# Reading a nanobody interface on a NUDIX hydrolase

An arginine flanked by two phenylalanines marks one strand of the target, a NUDIX hydrolase from Candidatus Woesebacteria. The binder was a nanobody (VHH), numbered here sequentially rather than by an antibody scheme.

Target sequence: MDFYDLPKGKALLVSQKALIKKQSRLLVLKNTTDNPQWELPGGLLEMGEDMESGLKREVKEETGIEISVEKLVATWDYWLESFRFKDNKVLDVRVIGLAYFCSKTGGKIKLSHEHSQYKWTTKRELLNLNLALNSKIAIKAYINNKF

Starting nanobody: QVQLQESGGGLVQAGGSLRLSCAASGNNFSTNSFGWYRQAPGKERELVASITSRGRTNYADSVKGRFTISRDNAKNTVYLQMNSLKPEDTAVYYCAAIEYVQYGPSSGDGYEGIYWGQGTQVTVSS

Predicted structure:
Amino acid sequence: MDFYDLPKGKALLVSQKALIKKQSRLLVLKNTTDNPQWELPGGLLEMGEDMESGLKREVKEETGIEISVEKLVATWDYWLESFRFKDNKVLDVRVIGLAYFCSKTGGKIKLSHEHSQYKWTTKRELLNLNLALNSKIAIKAYINNKF
Amino acid sequence: QVQLQESGGGLVQAGGSLRLSCAASGNNFSTNSFGWYRQAPGKERELVASITSRGRTNYADSVKGRFTISRDNAKNTVYLQMNSLKPEDTAVYYCAAIEYVQYGPSSGDGYEGIYWGQGTQVTVSS
């Protein structure tokens, strides 16, 4: 395989998640889908972004707050068959995930229409939430990794 | 968006076999993953077997070698062949369809849609 070309029907995705701390608690967001699930702030890195700018953009879009991106504290990866993108393309995807500790540096939380609730939750409570898939894997990696 | 109808449950003697079927209606059968779950009285619902859109399977340790999950994309149907049944396999069995969809602002992560059937009772007598 030429390392400059990806196989047809497949994509490589980089997901970045922010562990935004307030004292001993972390910020989580609840989505507004037909199966509401909790997730960490963050999302997919776009081709034209560096990692820090991408994570700051996602957090600002989702929550209205500004952050400093600090220590990388977890990585994970998985293969996901038949992932449906917003444009309705369906691809098999390799996801590479990165989670960073972050600190709030400005703004007030104002959720986008994609999230109905937020909360500051403990590390232990995170495992009991109904988590979206990528955030579940991210949180397990964070809790179980000695990074 | 998808509807699921299980069938094939019933009463069977220990050591016997049953085949559960899960007929799916709606679009996207070929891109969904599916799972069979079971719930015994007083216990939590547990994953028994799963099959991805590309046919990769996974099994709970308690059923490996005895149960086989399969799918027929032409008939939009998922099966659970259960052999060498034990009284401990007694439970309500649920079919679940699973899809993964991008959600959120701009470049958001995926959302997991899960759709449950009504369940079918399996009772294994000794």
């Amino acid at each position: 395989m030429d390392f400059y070309d990806l196989p047809k029907g497949k994509a490589l995705l980089v997901s970045q998640k922010a562990l935004i701390k307030k004292q001993s608690r972390l910020l989580v967001l609840k989505n507004t889908t037909d199966n509401p699930q909790w997730e960490l702030p963050g999302g997919l890195l776009e081709m034209g972004e560096d990692m820090e700018s991408g994570l700051k953009r996602e957090v600002k879009e989702e929550t209205g707050i500004e952050i400093s991106v600090e220590k990388l504290v977890a990585t994970w990866d998985y293969w996901l068959e038949s992932f449906r993108f917003k444009d309705n393309k369906v691809l098999d995807v390799r996801v590479i995930g990165l989670a960073y500790f972050c600190s709030k540096t400005g703004g007030k939380i104002k959720l986008s229409h994609e999230h109905s609730q937020y909360k500051w939750t403990t590390k232990r409570e995170l495992l009991n939430l109904n988590l979206a898939l990528n955030s579940k894997i991210a949180i397990k990696a964070y809790i179980n990794n000695k990074f | 968006q998808v509807q699921l109808q299980e069938s094939g449950g019933g009463l069977v003697q220990a050591g016997g076999s049953l085949r559960l079927s899960c007929a799916a209606s709606g679009n996207n059968f070929s891109t969904n993953s599916f799972g069979w779950y079971r719930q015994a009285p007083g216990k939590e619902r547990e994953l028994v077997a799963s099959i991805t859109s590309r046919g990769r399977t996974n099994y709970a340790d308690s059923v490996k070698g005895r149960f086989t999950i399969s799918r027929d994309n032409a008939k939009n149907t998922v099966y659970l062949q259960m052999n060498s049944l034990k009284p401990e396999d007694t439970a309500v069995y649920y079919c679940a369809a699973i899809e993964y969809v991008q959600y959120g602002p701009s470049s958001g992560d995926g959302y997991e849609g899960i759709y449950w059937g009504q369940g079918t009772q399996v009772t294994v007598s000794s």

That arginine, target R84, paired its backbone with binder Y100 and Q102 in CDR3. The binder's CDR2 gathered around target E81, while binder D109 reached target K17. Nothing was tested in a lab: the structures were predicted, and every outcome was judged from the computed interface. Each round mutated the baseline, the best design up to that point.

## Round 1

With Y103->F and G110->P in CDR3, predicted binding was improved. Binder F103 gave up the tyrosine's hydrogen bonds but still lay against target T33 and E114. Where glycine had made little contact, P110 met target L44 and F83, plausibly adding nonpolar contact while stiffening the loop. The pair became the baseline.

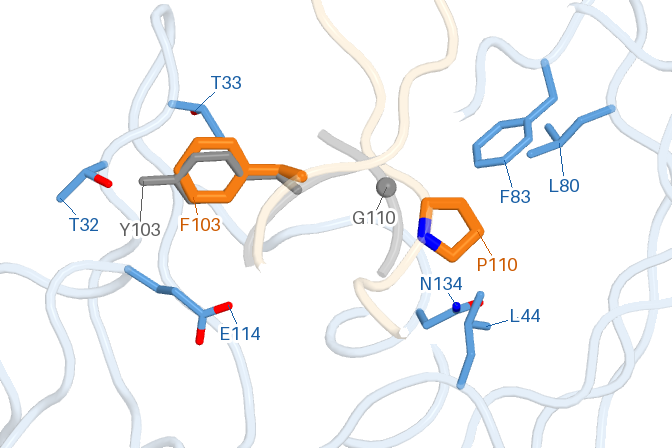
Y103->F and G110->P near target T33, L44, F83 and E114, with old side chains gray, new ones orange and target residues blue. Dashes in these pictures mark polar contacts in a single prediction; some don't hold up in repeat predictions, and the text doesn't count them.

## Round 2

Y100->N and S107->D, both in CDR3, ranked far lower. Binder N100 kept the tyrosine's partners, including the backbone link to target R84. D107 lost the serine's hold on target L44 and E46, perhaps because a carboxylate suited that acidic neighbourhood poorly.

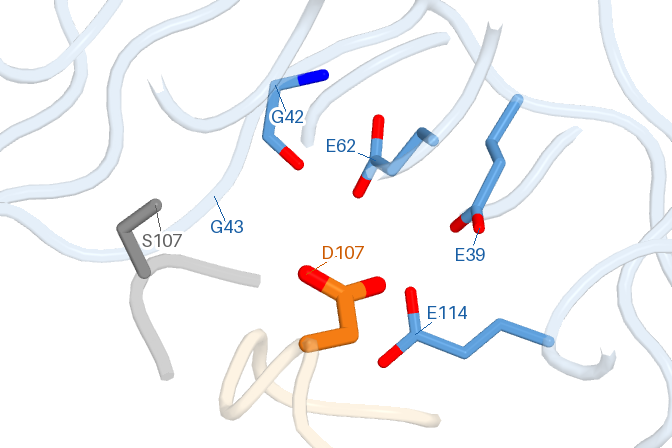
S107->D near target E39, G43 and E62, with the old binder laid onto the new pose.

## Round 3

R54->L in CDR2, together with F103->L, was expected to reduce affinity. Binder L54 stayed on target E81 but could not replace the arginine's salt bridge to D92. L103 only grazed the target loop around T33, where the broader ring had rested.

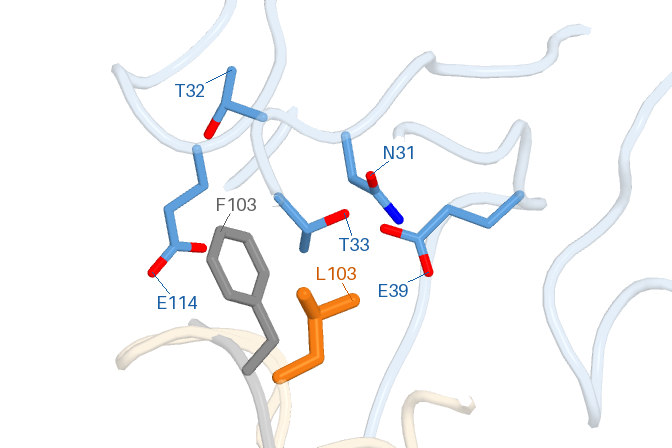
F103->L beside target N31, T33 and E114.

## Round 4

T31->G in CDR1, with F103->I and Y111->H in CDR3, weakened the modelled interaction. Binder G31 lost the threonine's hydrogen bond to target R84 and most contact with S82. I103 kept only target T33, which H111 no longer leaned on. All three mutations shed contact, so blame could not be assigned.

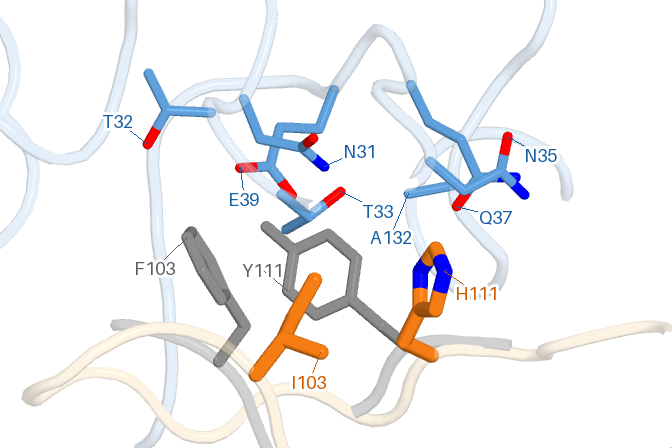
Y111->H and F103->I near target T32, T33 and Q37.

## Round 5

The CDR3 mutations S107->A, D109->R and P110->I were predicted to be severely damaging. The complex could not be modelled reliably, leaving the new contacts unknown. One likely cause was charge reversal: binder D109 had formed a salt bridge with target K17, which an arginine would repel.

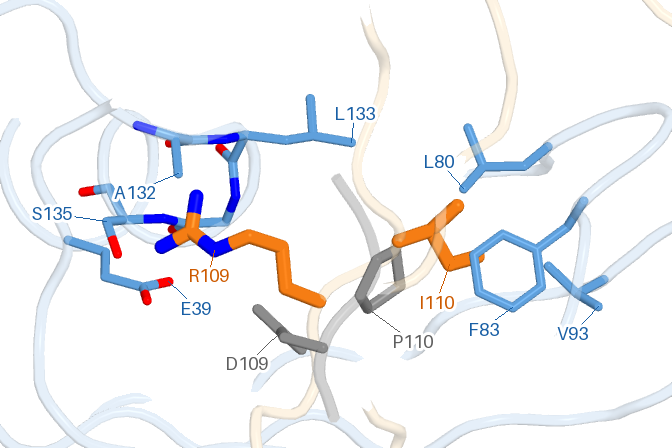
D109->R and P110->I laid onto the earlier pose, near target E39, F83 and N134.

## Round 6

Y100->G combined with D109->W ranked far below the baseline. Again no trustworthy pose emerged. Glycine removed the ring that had covered target L80 and F83, while tryptophan put a bulky, neutral group where aspartate had bonded to target S15, K17 and N134. Either might have sufficed.

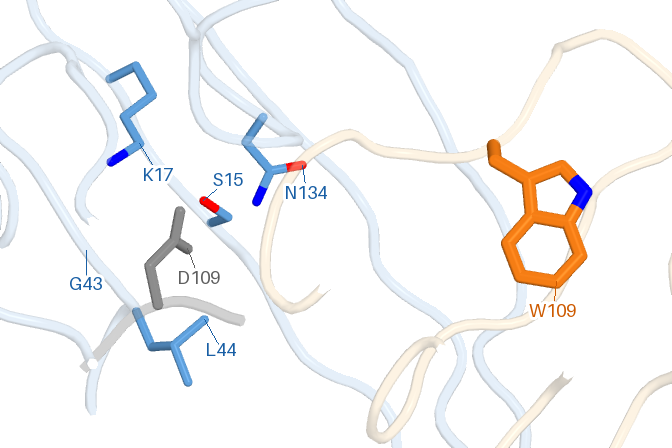
D109->W laid onto the earlier pose, near target S15, K17 and N134.

## Round 7

After T52->R in CDR2 and S107->V, predicted binding was reduced. Binder R52 still touched target E81, but the threonine's hydrogen bond disappeared, as did the salt bridge from binder R56. Extra positive charge thus brought no new ion pair there. V107 retained target L44 but lost E46.

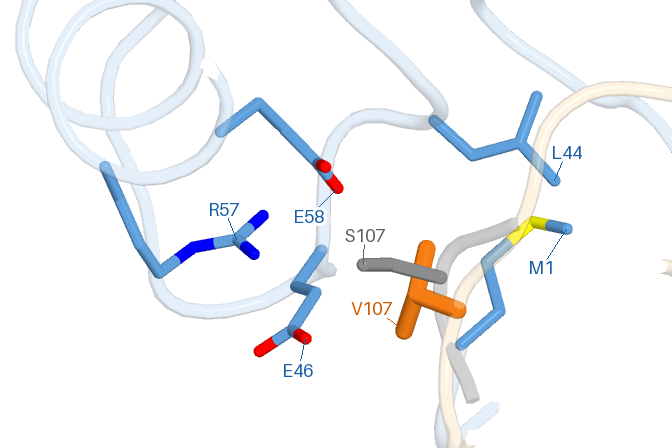
S107->V near target L44, E46 and E58.

## Round 8

Y100->F with D109->Q gave a weaker modelled interaction. Binder F100 preserved the tyrosine's contacts. Q109 hydrogen-bonded to target K17 and E39 but surrendered the salt bridge and the bonds to S15 and N134. This suggested that the aspartate's network outweighed any repulsion from nearby target E39.

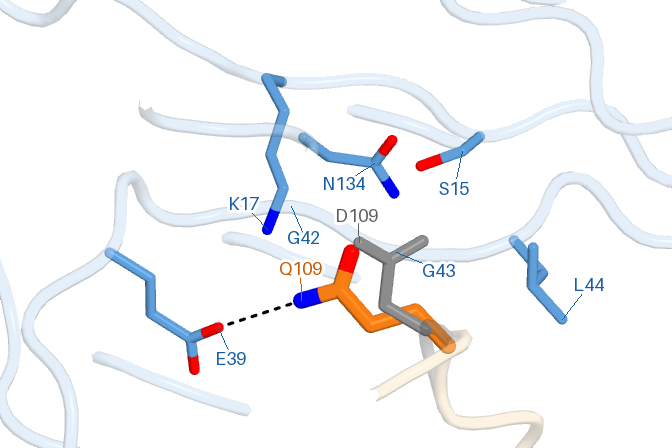
D109->Q among target S15, K17, E39 and N134.

## Round 9

V101->Y and P105->S in CDR3 were expected to enhance affinity. Binder Y101 spanned target T33 and R84, where valine had hardly reached the surface. S105 exchanged the proline's packing on target E114 for a backbone hydrogen bond, plausibly using the amide hydrogen that proline lacks. Both were carried into the new baseline.

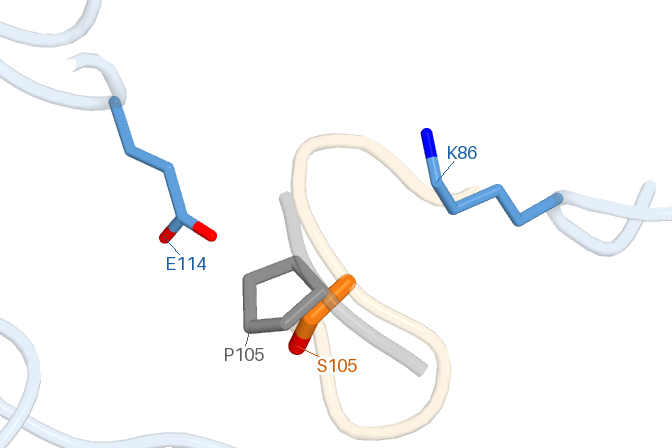
P105->S near target K86 and E114.

## Round 10

Q102->E and Y115->K in CDR3 sharply reduced predicted binding. Binder Q102 had lain along target F83, F85 and K86, bonding to the backbones of R84 and K86. E102 kept little of this, and the pose shifted. Glutamate lacks glutamine's side-chain hydrogen-bond donor, a possible explanation. Binder position 115 went from faint contact with target D34 to nothing persistent.

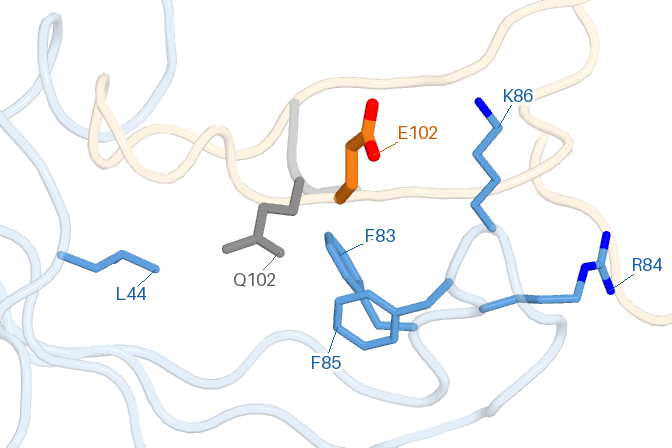
Q102->E beside target F83, R84, F85 and K86.

## Round 11

The reversion Y101->V, paired with D109->F, ranked much lower. Binder V101 touched target R84 but no longer T33. F109 found nonpolar partners in target L44 and V95, yet abandoned S15, K17 and N134. Since earlier baselines had carried valine, losing the aspartate seemed the larger problem.

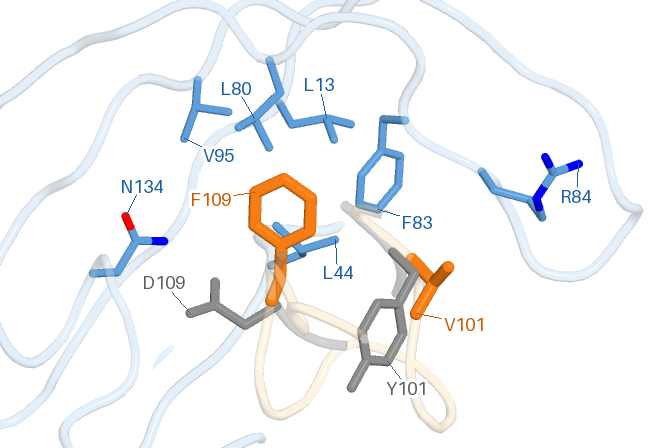
D109->F and Y101->V near target L44, R84, V95 and N134.

## Round 12

S106->F, G108->E and Y111->Q, all in CDR3, made the modelled interaction far weaker. Binder F106, unlike the serine, engaged target L44. However, E108 replaced a barely contacting glycine with negative charge near target E39, E62 and E114, a probable source of repulsion. Q111 kept target T33 but lost the tyrosine's contacts with N31, E39 and A132.

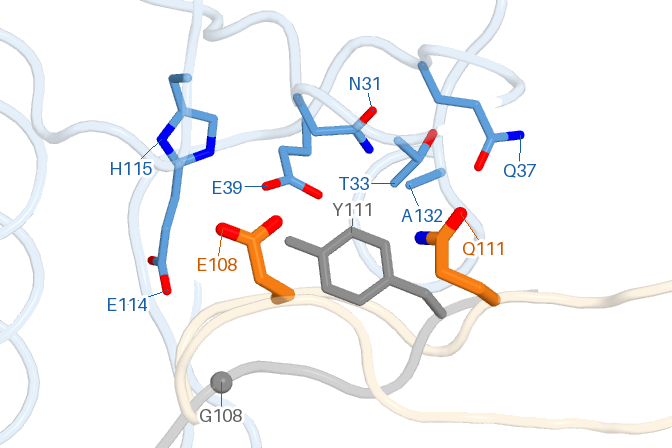
Y111->Q and G108->E near target T33, E39 and E114.

## Round 13

R54->H and G108->V were predicted to be damaging. Binder H54 stayed on target E81 and traded the salt bridge to D92 for packing and a hydrogen bond. V108 gained contact with target L44, but neighbouring binder S107 lost target E46 and R57, suggesting that valine disturbed the loop.

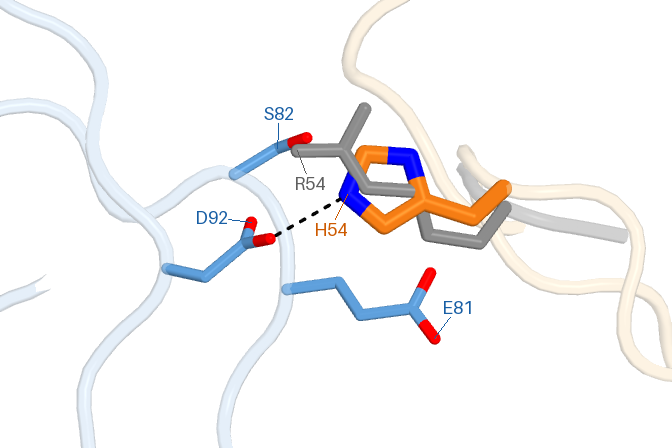
R54->H beside target E81, S82 and D92.

## Round 14

Y100->L plus Y101->F was expected to reduce affinity greatly. Binder L100 lost target L80 and the backbone pairing with R84, while F101 drew away from T33 and R84. Binder S53 also lost its bond to target E81, so the disturbance extended beyond CDR3.

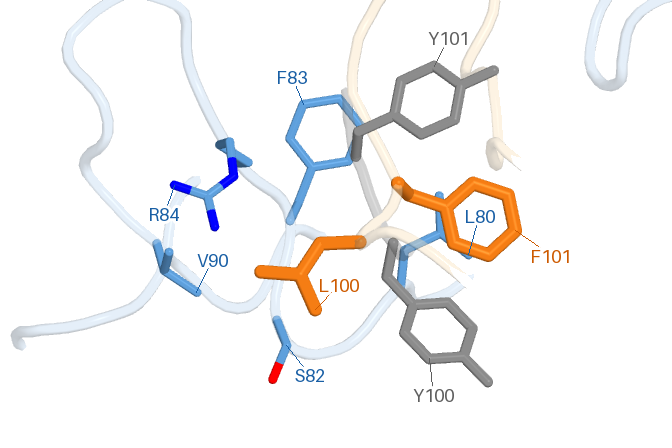
Y100->L and Y101->F near target L80, F83 and R84, with the old binder laid onto the new pose.

## Round 15

Y101->W and S106->D ranked far lower. Binder W101 held target R84 but not T33, and D106, like the serine, only brushed K86. Binder Y111 also lost target E39 and A132. These modest changes did not fully explain so large a drop.

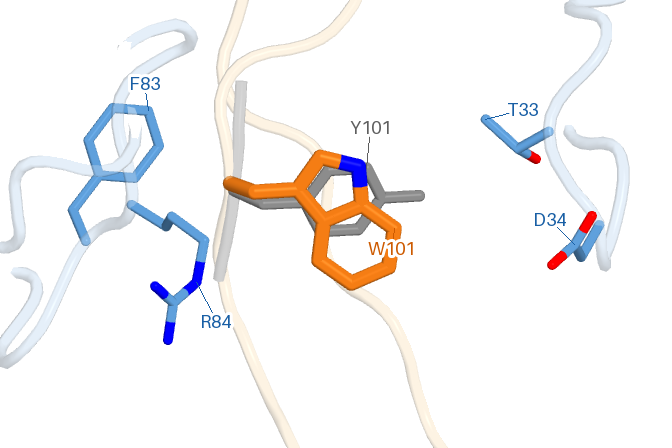
Y101->W near target T33, F83 and R84.

## Round 16

With Q102->T and Y115->N, predicted binding fell steeply. Binder T102 lost the glutamine's bonds to target R84 and K86 and scarcely reached F83, probably being too short. N115 made no lasting contact. The contacts pointed to position 102, although neither substitution there was tested with binder Y115 intact.

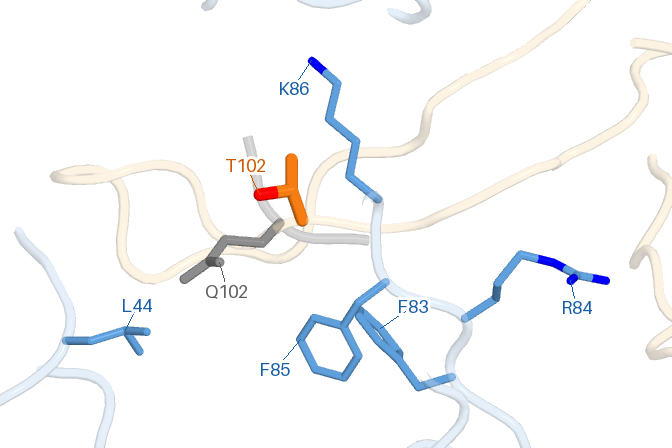
Q102->T beside target F83, R84, F85 and K86.

## Round 17

T31->E, R54->H and Y111->I were predicted to be advantageous. Binder T31 had rested on target S82, whereas E31 formed a salt bridge with R84 and lay against V90. H54 again engaged target E81 and D92, and I111 made only glancing contacts where tyrosine had packed broadly. The new ion pair was a plausible source of the gain, but was never isolated. All three mutations were kept.

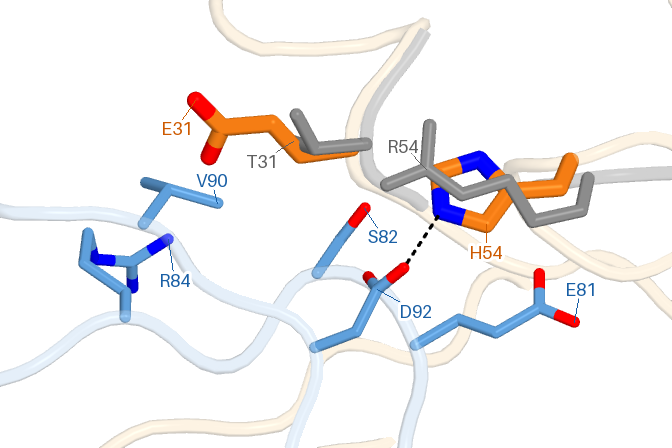
R54->H and T31->E near target E81, R84, V90 and D92.

## The resulting design

The best design combined the mutations of rounds 1, 9 and 17. It ranked far above the start, with a confidently predicted interface.

Final nanobody: QVQLQESGGGLVQAGGSLRLSCAASGNNFSENSFGWYRQAPGKERELVASITSHGRTNYADSVKGRFTISRDNAKNTVYLQMNSLKPEDTAVYYCAAIEYYQFGSSSGDPIEGIYWGQGTQVTVSS

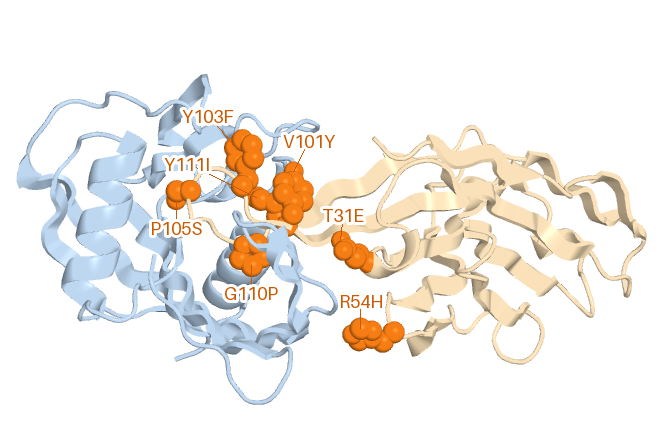
The final complex, with the target pale blue, the binder pale orange and side chains that differ from the start as orange spheres.

## What the predictions favored

Mutations always came in groups, so these preferences remained inferences. The predictions favored a binder that followed the target's L80 to K86 stretch, with Y100 and Q102 pairing with the R84 backbone, tyrosine at 101, and proline at 110 against target L80 and F83. Aspartate at binder 109 suited target S15, K17 and N134, and every design replacing it ranked lower.

Around that core, they favored binder E31 opposite target R84, hydrogen-bond donors at 52 and 53 for target E81, and histidine or arginine at 54 for target D92. Phenylalanine at binder 103 suited the T33 loop, while the small S105, S106, S107 and G108 fitted the tip of CDR3. Binder 111 did not require a ring.

They disfavored designs that added acids at binder 106 to 108, removed the rings at 100 or 103, or replaced Q102. New hydrophobic contact did not rescue a design that gave up the polar network around target K17.